# Fitting a nanobody to the sheet and tail of a MoaD/ThiS protein

How do you grip a hydrophobic patch of β-sheet and, beside it, a tail rich in proline and glycine that offers mostly backbone for hydrogen bonding? That was the problem posed by this arginine-flanked site on a MoaD/ThiS family protein from Methanohalophilus. All structures and binding effects described here were computed by a structure prediction model, and none was measured.

Target sequence: MAAKKVRLFANVREKAGTSEIEVNGDTVSEILDEIIAKYPNLEELIFEDGKKLRGYINILINGENIQHIEGTDSTITEKDEVAIFPPVSGG

Starting nanobody: QWQLVESGGGLVQAGGSLRLSCTASGFISRDNIFGWYRQTAGNEREWVAFIDDEDDTLYADSVKGRFTISRDNAKNTVYLQMNSLKPEDTAVYYCAADDLEYYTDSWGQGTPVTVSS

Structure prediction before any mutation:
């Protein structure tokens, strides 16, 4: 099983109850689905109105925002460092 | 409302180092997060580094291994240690913070950094 490690920060960490989780999936979309399945409380922080990613949430692969890659279609390997955190400066 | 004051910017040769400081004036709760951003002319502000309420840190790929964010809670101050500076690091650096307990936020006015080749 090729689990991916995801680091959680600030209110995302607090809502999840842990600072690091392991999930399966080969794209950001797939790992987010599994994150929500395991941690339903995170859905309201990450998504608006169902499956639309909130514009202010930051998701990084190796320090690069997925909006500069392929968004939720971005691919993730087990060696990648994935992070989810809120914006700094409100919101 | 607390405010942020940045300092430590200036002119430095490529390969050199600078340490930026960001001090919160007034009351900010311990449940806070800080970030450093930078902006070049004609571009949007680019995130550089992040430190959360438990001192976990995260860096943009372009600065990882060269920049270090740290905090001194006794002084309500966050630092950005910038090593191995490159001309492309030239920008105005902004500190931002969010108080997660009282839902207040602020930006500093910016401190310019110029890295000459």
């Amino acid at each position: 099983m090729a689990a991916k490690k995801v680091r959680l920060f600030a209110n995302v960490r607090e809502k999840a109850g842990t600072s690091e989780i392991e999930v399966n999936g080969d794209t950001v979309s797939e790992i987010l689905d599994e994150i929500i399945a395991k941690y339903p409380n995170l859905e309201e922080l990450i998504f608006e109105d169902g499956k639309k990613l909130r514009g202010y949430i930051n998701i990084l692969i190796n320090g690069e925002n997925i909006q500069h890659i392929e968004g939720t279609d971005s691919t993730i390997t087990e060696k990648d460092e994935v992070a989810i955190f809120p914006p700094v400066s409100g919101g | 409302q607390w405010q942020l004051v940045e300092s430590g910017g200036g002119l430095v040769q490529a390969g050199g180092s600078l340490r930026l400081s960001c001090t919160a004036s007034g009351f900010i709760s311990r449940d806070n997060i800080f970030g450093w951003y930078r902006q070049t002319a004609g571009n949007e502000r680019e995130w550089v580094a992040f430190i959360d309420d438990e001192d976990d840190t995260l860096y943009a790929d372009s600065v990882k291994g060269r920049f270090t964010i740290s905090r001194d809670n006794a002084k309500n101050t966050v630092y950005l240690q910038m090593n191995s500076l490159k001309p492309e690091d030239t920008a105005v650096y902004y500190c931002a913070a969010d108080d997660l307990e009282y839902y207040t936020d602020s930006w500093g006015q910016g401190t310019p950094v110029t890295v000459s080749s």

Numbering is sequential along each chain and follows no antibody scheme.

Initially, binder Trp47, Phe50 and Leu58 covered the target's patch of Phe9, Leu60, Ala83 and Phe85. In CDR2, Asp52, Asp53 and Glu54 formed salt bridges with target Arg13, while binder Ile33, Asp105 and Trp107 met the tail from Val88 to Gly90. Each round edited the best design so far, called the parent.

## 1. Leu58→Trp and Ala96→Met

With Leu58→Trp in CDR2 and Ala96→Met in CDR3, predicted binding was weaker. Leu58 had sat against the hydrophobic patch, while Ala96 grazed target Val88 and Ser89. The variant could not be placed reliably, so crowding by the larger side chains was only a possible explanation.

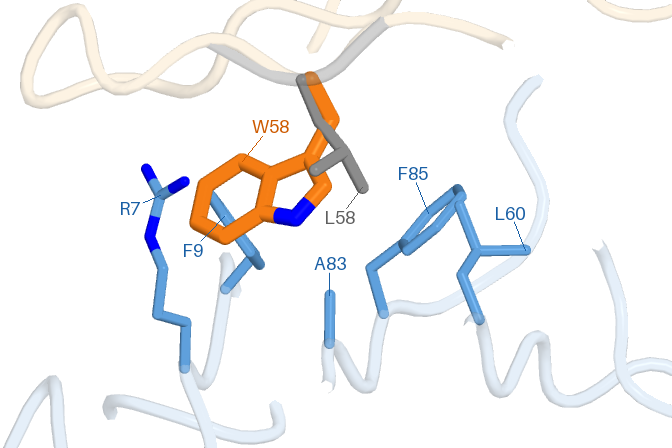
Leu58→Trp on the parent's pose near target Phe9, Leu60, Ala83 and Phe85, with the old side chain gray, the new one orange and target residues blue. Each close-up shows one of several predicted models, with close polar atoms joined by dashes; the description keeps to bonds found in a majority of the models.

## 2. Tyr59→Pro and Leu100→His

Tyr59→Pro in CDR2 and Leu100→His in CDR3 came out behind in the prediction. The original residues had only brushed target Gly63 and Ala10, respectively, and no dependable pose emerged. Such light contacts explained little, though proline may have distorted the binder's backbone.

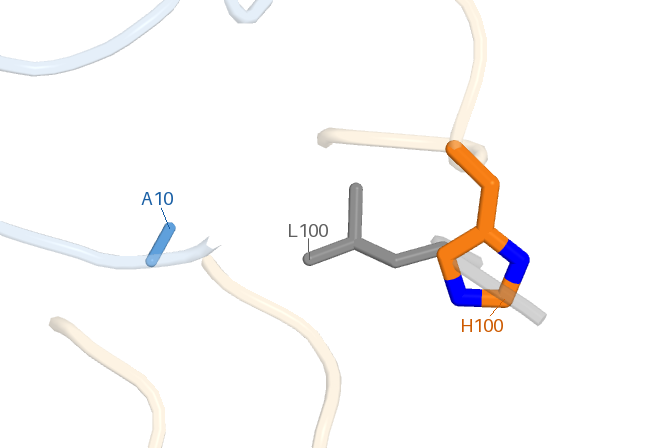
Leu100→His beside target Ala10.

## 3. Phe50→Tyr and Asp53→Glu

The CDR2 edits Phe50→Tyr and Asp53→Glu gave a poorer predicted binder. Phe50 had nestled among target Phe9, Phe85 and Val88, and Asp53 had paired with Arg13. A hydroxyl could be costly in such greasy surroundings, but the new pose was uncertain and neither edit was tried alone.

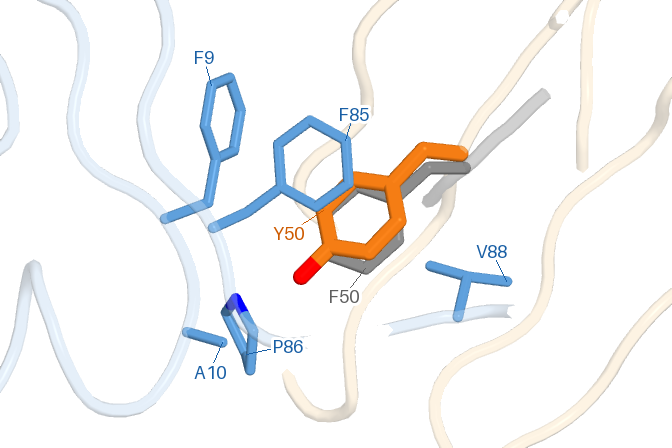
Phe50→Tyr among target Phe9, Phe85 and Val88.

## 4. Asp56→Lys and Leu100→Val

Asp56→Lys in CDR2, together with Leu100→Val, was predicted to diminish binding. Asp56 had rested on target Phe9, with Leu100 just reaching Ala10. The variant had no trustworthy pose, although a lysine might plausibly be unwelcome near target Arg13.

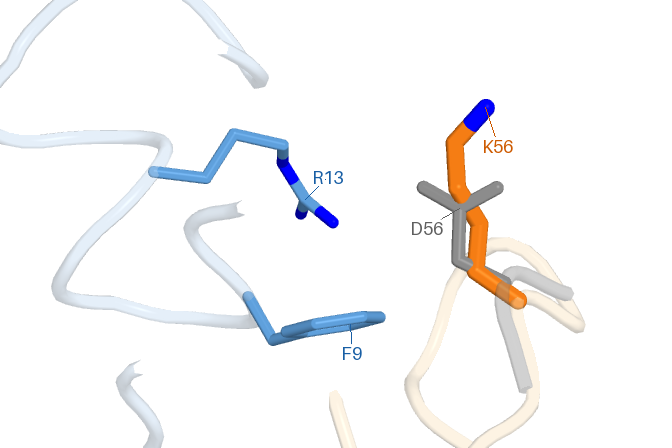
Asp56→Lys with target Phe9 and Arg13.

## 5. Ile33→Leu and Ala96→Arg

The variant carrying Ile33→Leu in CDR1 and Ala96→Arg was expected to be a weaker binder. Ile33 had leaned on target Val88, which Ala96 also skimmed. A long, charged arginine may have fitted badly beside the tail, but the complex was too uncertain to show this.

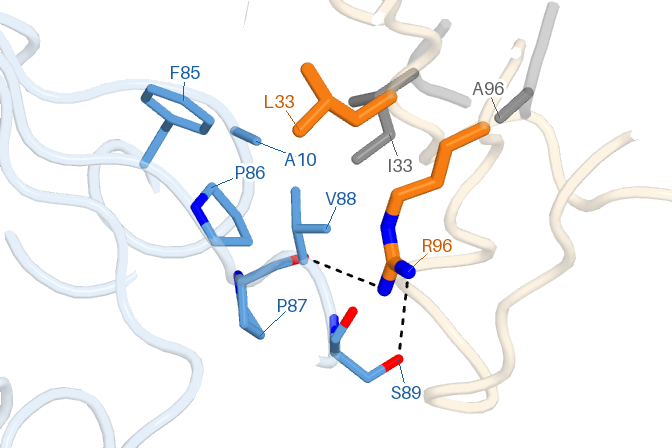
Ile33→Leu and Ala96→Arg near target Phe85 through Ser89.

## 6. Thr57→Ser and Asp105→Glu

Thr57→Ser in CDR2 and Asp105→Glu in CDR3 left predicted binding about the same, and the parent stayed. Thr57's backbone hydrogen bond to target Arg7 faded to a glancing contact. Glu105 still lay against target Ser89 but gave up Gly90, suggesting some tolerance at both binder positions.

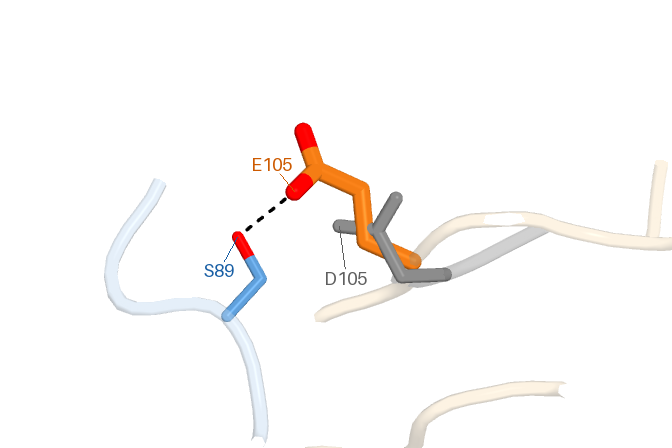
Asp105→Glu beside target Ser89, with the parent laid onto the new pose.

## 7. Thr57→Leu and Asp98→Ile

Predicted binding was weaker after Thr57→Leu and the CDR3 edit Asp98→Ile. Thr57 had bonded to target Arg7, and Asp98 had lain loosely along Pro87 to Gly90. No reliable pose resulted. Isoleucine's side chain cannot hydrogen-bond, so it may have suited that exposed backbone poorly.

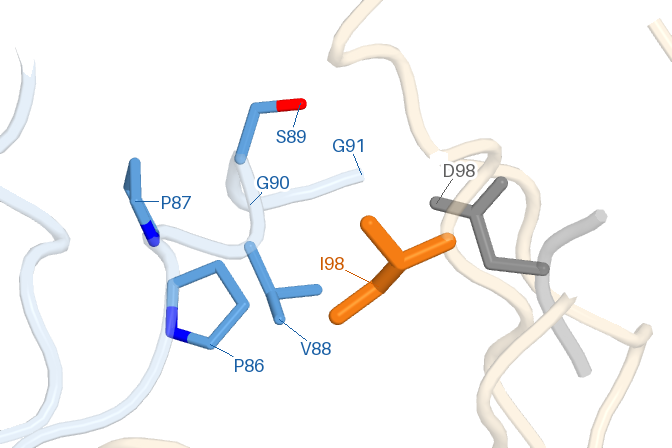
Asp98→Ile along the target's tail, Pro86 to Gly91.

## 8. Gly35→Lys and Asp52→Leu

Gly35→Lys in CDR1 with Asp52→Leu in CDR2 came out roughly level in the prediction, and neither was kept. Asp52 had held target Arg13 and the backbone of Ala10. In a different pose, Leu52 lay against target Phe9, Phe85 and Val88, while Lys35 bonded to the Gly63 backbone, whereas Gly35 had grazed Val88. The new contacts apparently offset those lost.

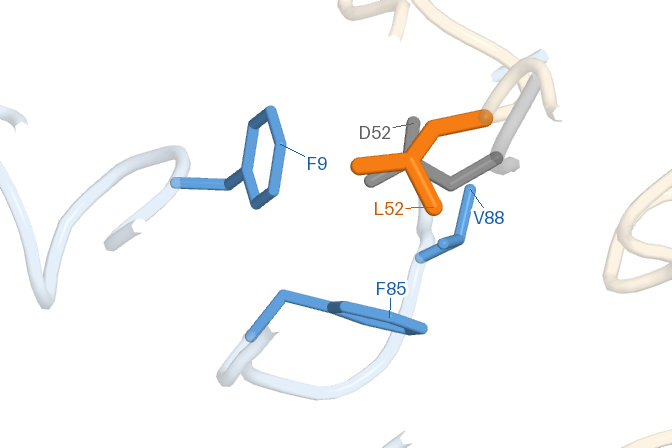
Asp52→Leu with target Phe9, Phe85 and Val88, the parent laid onto the new pose.

## 9. Leu58→Val and Asp98→Asn

Leu58→Val and Asp98→Asn were predicted to boost binding, and this variant became the parent. Valine let go of target Leu60 but retained Phe9, Ala83 and Phe85. Unlike the loosely placed aspartate, Asn98 pressed against target Val88 and hydrogen-bonded to its backbone. Binder Asp105 also gained a bond to target Ser89. An amide can donate to backbone carbonyls where a carboxylate cannot, which may have helped, though the two edits could not be separated.

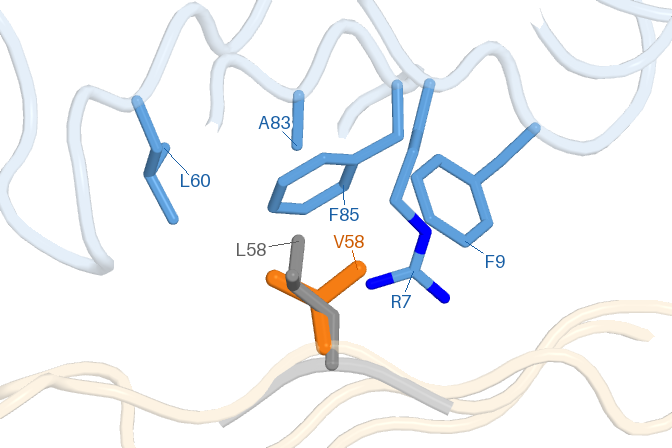
Leu58→Val facing target Phe9, Leu60, Ala83 and Phe85.

## 10. Ile33→Val and Asp55→Ser

Ile33→Val plus Asp55→Ser in CDR2 produced a better predicted binder, and both were carried forward. Val33 still touched target Val88, and position 55 had no lasting contact before or after. The effect seemed indirect: binder Asn98 moved its hydrogen bond from the backbone of target Val88 to that of Pro87, and binder Leu100 settled onto Pro86.

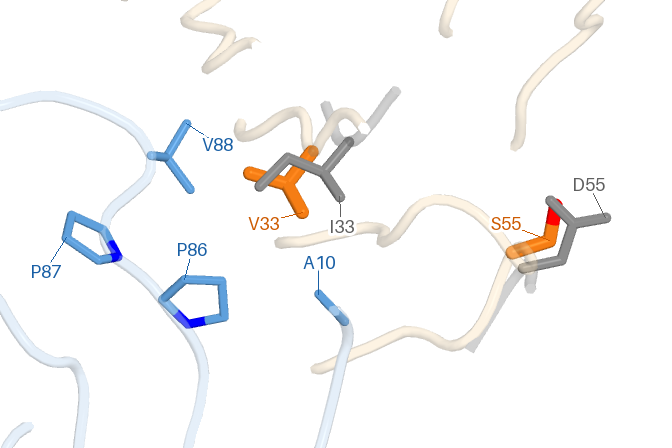
Ile33→Val and Asp55→Ser with target Ala10, Pro86, Pro87 and Val88.

## 11. Asp52→Tyr and Asp105→His

Asp52→Tyr and Asp105→His came out far behind in the prediction. The pose changed, with Tyr52 against target Phe85 and Pro86 in place of the aspartate's links to Ala10 and Arg13. His105 bonded to the backbone of target Gly63, abandoning Ser89 and Gly90. Losing polar anchors in both loops probably contributed.

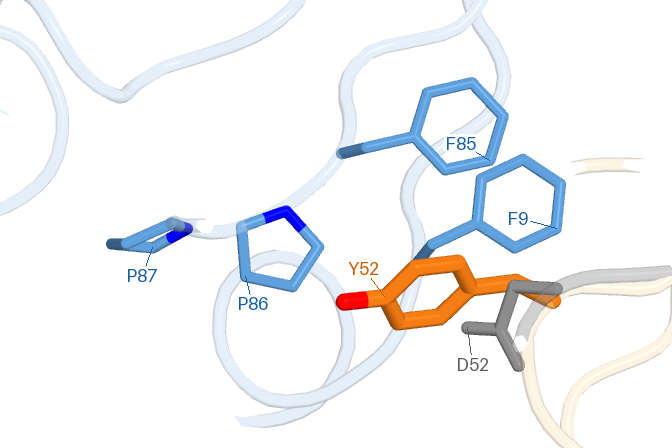
Asp52→Tyr near target Phe85 and Pro86, with the parent laid onto the new pose.

## 12. Val58→Met and Ala97→Pro

With Val58→Met and the CDR3 edit Ala97→Pro, predicted binding was much weaker. In an altered pose, Met58 kept target Phe9 and Ala83 and reached Arg7 and Glu81, but lost Phe85. Pro97 met target Val88 more closely than alanine had. Either methionine's length or proline's rigidity could have displaced the binder.

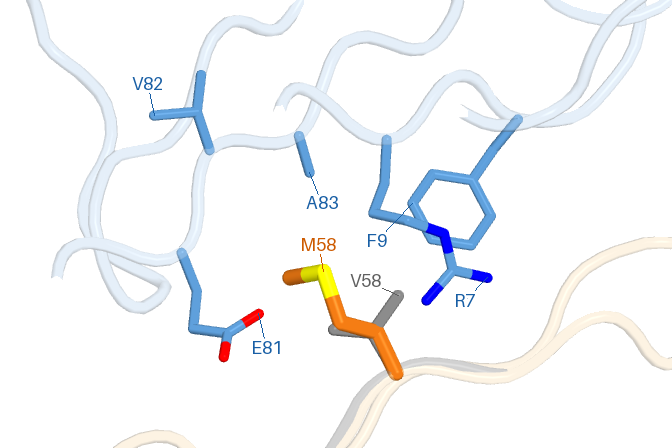
Val58→Met near target Arg7, Phe9, Glu81 and Ala83, with the parent laid onto the new pose.

## 13. Asn98→Asp and Tyr103→Glu

The CDR3 edits Asn98→Asp and Tyr103→Glu made a far poorer predicted binder. Asp98 stayed against target Val88 but lost the bond to Pro87's backbone, consistent with a need for a donor. Tyr103 had brushed target Asn11, while Glu103 found no steady partner. Binder Asp105 and Trp107 also lost their hydrogen bonds to target Ser89.

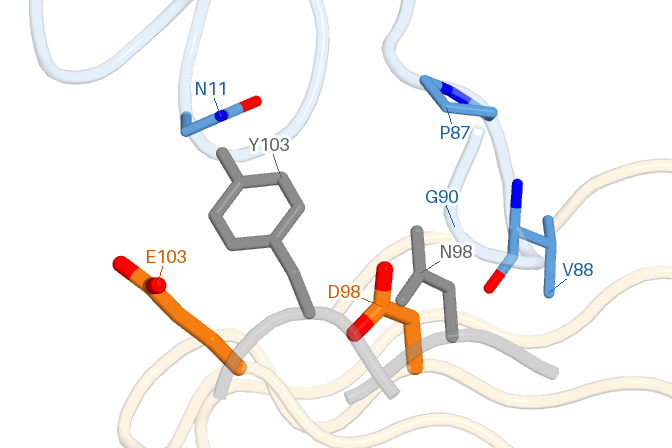
Asn98→Asp and Tyr103→Glu with target Asn11, Pro87, Val88 and Gly90.

## 14. Tyr103→Asp and Asp105→Ser

Tyr103→Asp and Asp105→Ser came out ahead in the prediction and entered the parent. Position 103 traded its faint contact with target Asn11 for a salt bridge to Arg54, which glutamate had not made in round 13. Ser105 remained against target Ser89 and bonded to the Gly90 backbone, although it and binder Trp107 lacked the earlier hydrogen bonds to Ser89. The new charge pair plausibly outweighed those losses, but neither edit was isolated.

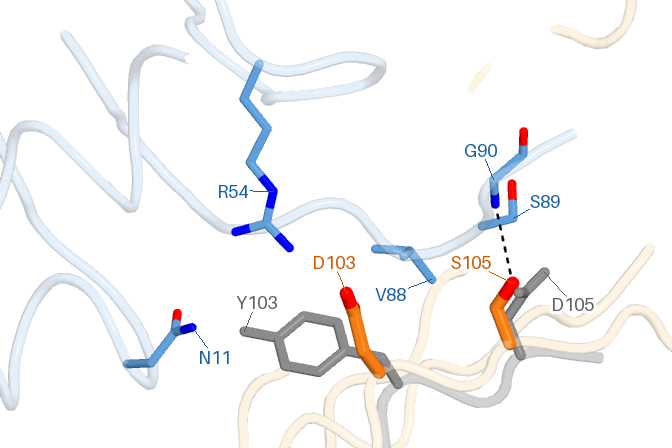
Tyr103→Asp and Asp105→Ser with target Asn11, Arg54, Ser89 and Gly90.

## 15. Phe34→Tyr and Asn98→Ser

Phe34→Tyr in CDR1 and Asn98→Ser were predicted to diminish binding sharply. Either aromatic ring only skimmed target Val88. Asn98 had bonded to the backbones of both Pro87 and Val88 on the target, whereas Ser98 bonded only to Val88. Serine may have been too short, though the tyrosine could also have disturbed the nanobody's own packing.

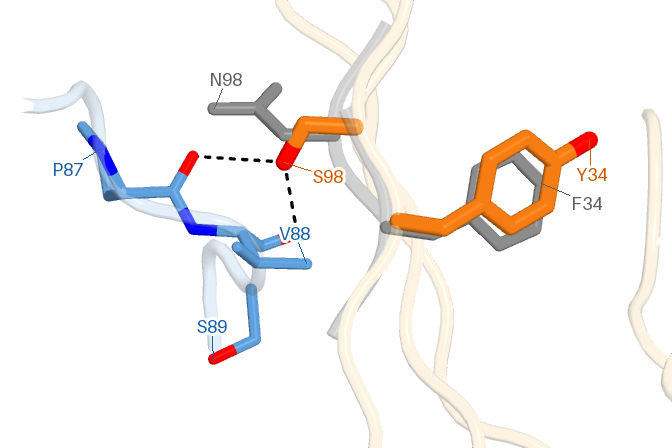
Asn98→Ser and Phe34→Tyr with target Pro87, Val88 and Ser89.

## 16. Val58→Met and Tyr59→Leu

The design combining Val58→Met and Tyr59→Leu was expected to be a much weaker binder. Met58 again gained target Glu81 and lost Phe85, while Leu59 dropped the tyrosine's light touch on Gly63. The echo of round 12 cast suspicion on methionine, although it had a companion edit each time.

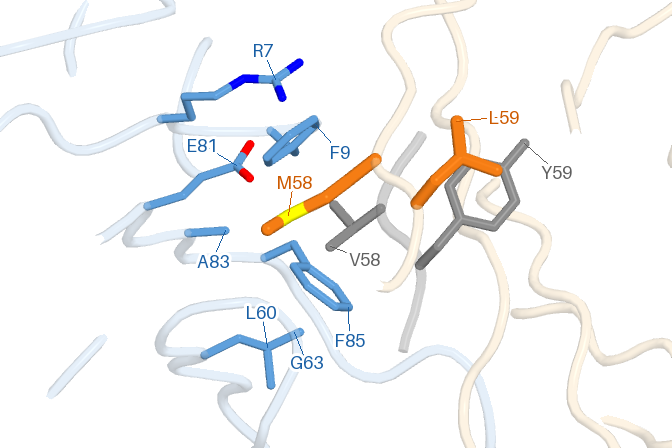
Val58→Met and Tyr59→Leu with target Phe9, Gly63, Glu81, Ala83 and Phe85.

## 17. Asp52→Pro and Tyr59→Phe

After Asp52→Pro and Tyr59→Phe, predicted binding was far weaker. No credible pose was found. Tyr59 had scarcely reached target Gly63, so the likelier cause was proline, which could replace neither Asp52's salt bridge to target Arg13 nor its hydrogen bond to Ala10.

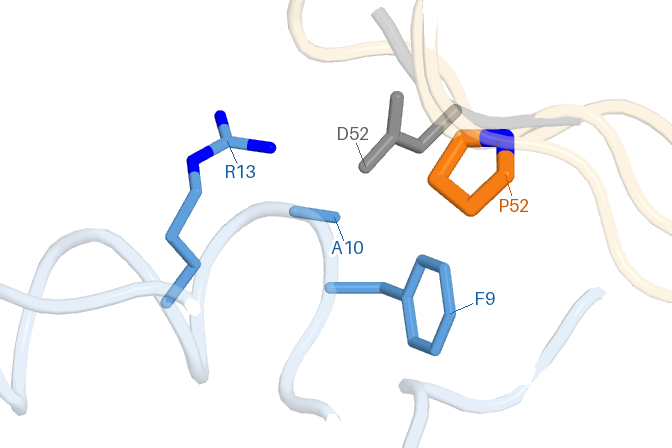
Asp52→Pro on the parent's pose, beside target Phe9, Ala10 and Arg13.

## The resulting design

The best design came from round 14 and was expected to be a far stronger binder than the start, with a confidently modelled interface. It carried Ile33→Val, Asp55→Ser, Leu58→Val, Asp98→Asn, Tyr103→Asp and Asp105→Ser.

Final sequence: QWQLVESGGGLVQAGGSLRLSCTASGFISRDNVFGWYRQTAGNEREWVAFIDDESDTVYADSVKGRFTISRDNAKNTVYLQMNSLKPEDTAVYYCAANDLEYDTSSWGQGTPVTVSS

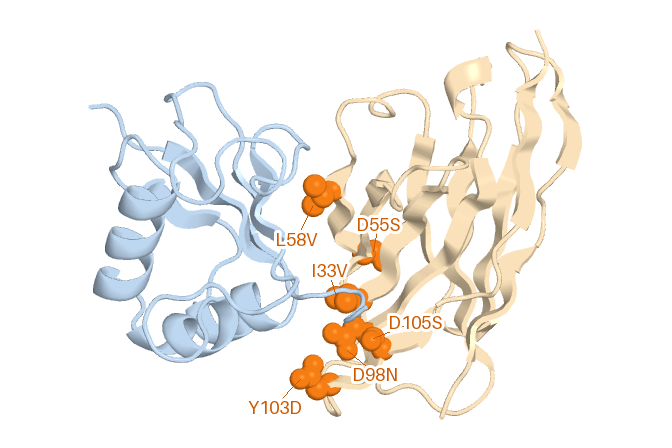
The final complex, with the target pale blue, the binder pale orange and side chains that differ from the start as orange spheres.

## What this target wanted from a binder

On the sheet, the predictions favored hydrophobic cover from binder Trp47, Phe50 and a compact Val58, all touching target Phe85. At the flanks they favored acids: binder Asp52, Asp53 and Glu54 around target Arg13, and binder Asp103 at target Arg54. Every variant that replaced Asp52 changed or lost the pose, although one held level in predicted binding.

Along the target's tail, the preferred binder residues were Asn98 for backbone hydrogen bonds to Pro87 and Val88, a small polar Ser105 at Gly90, and Val33, Leu100 and Trp107 for packing.

The predictions disfavored binders with long or bulky residues at 58, aspartate, serine or isoleucine in place of asparagine at 98, large residues at 96, or new prolines in CDR2 and CDR3. Because every edit came paired with another, these preferences remained inferences.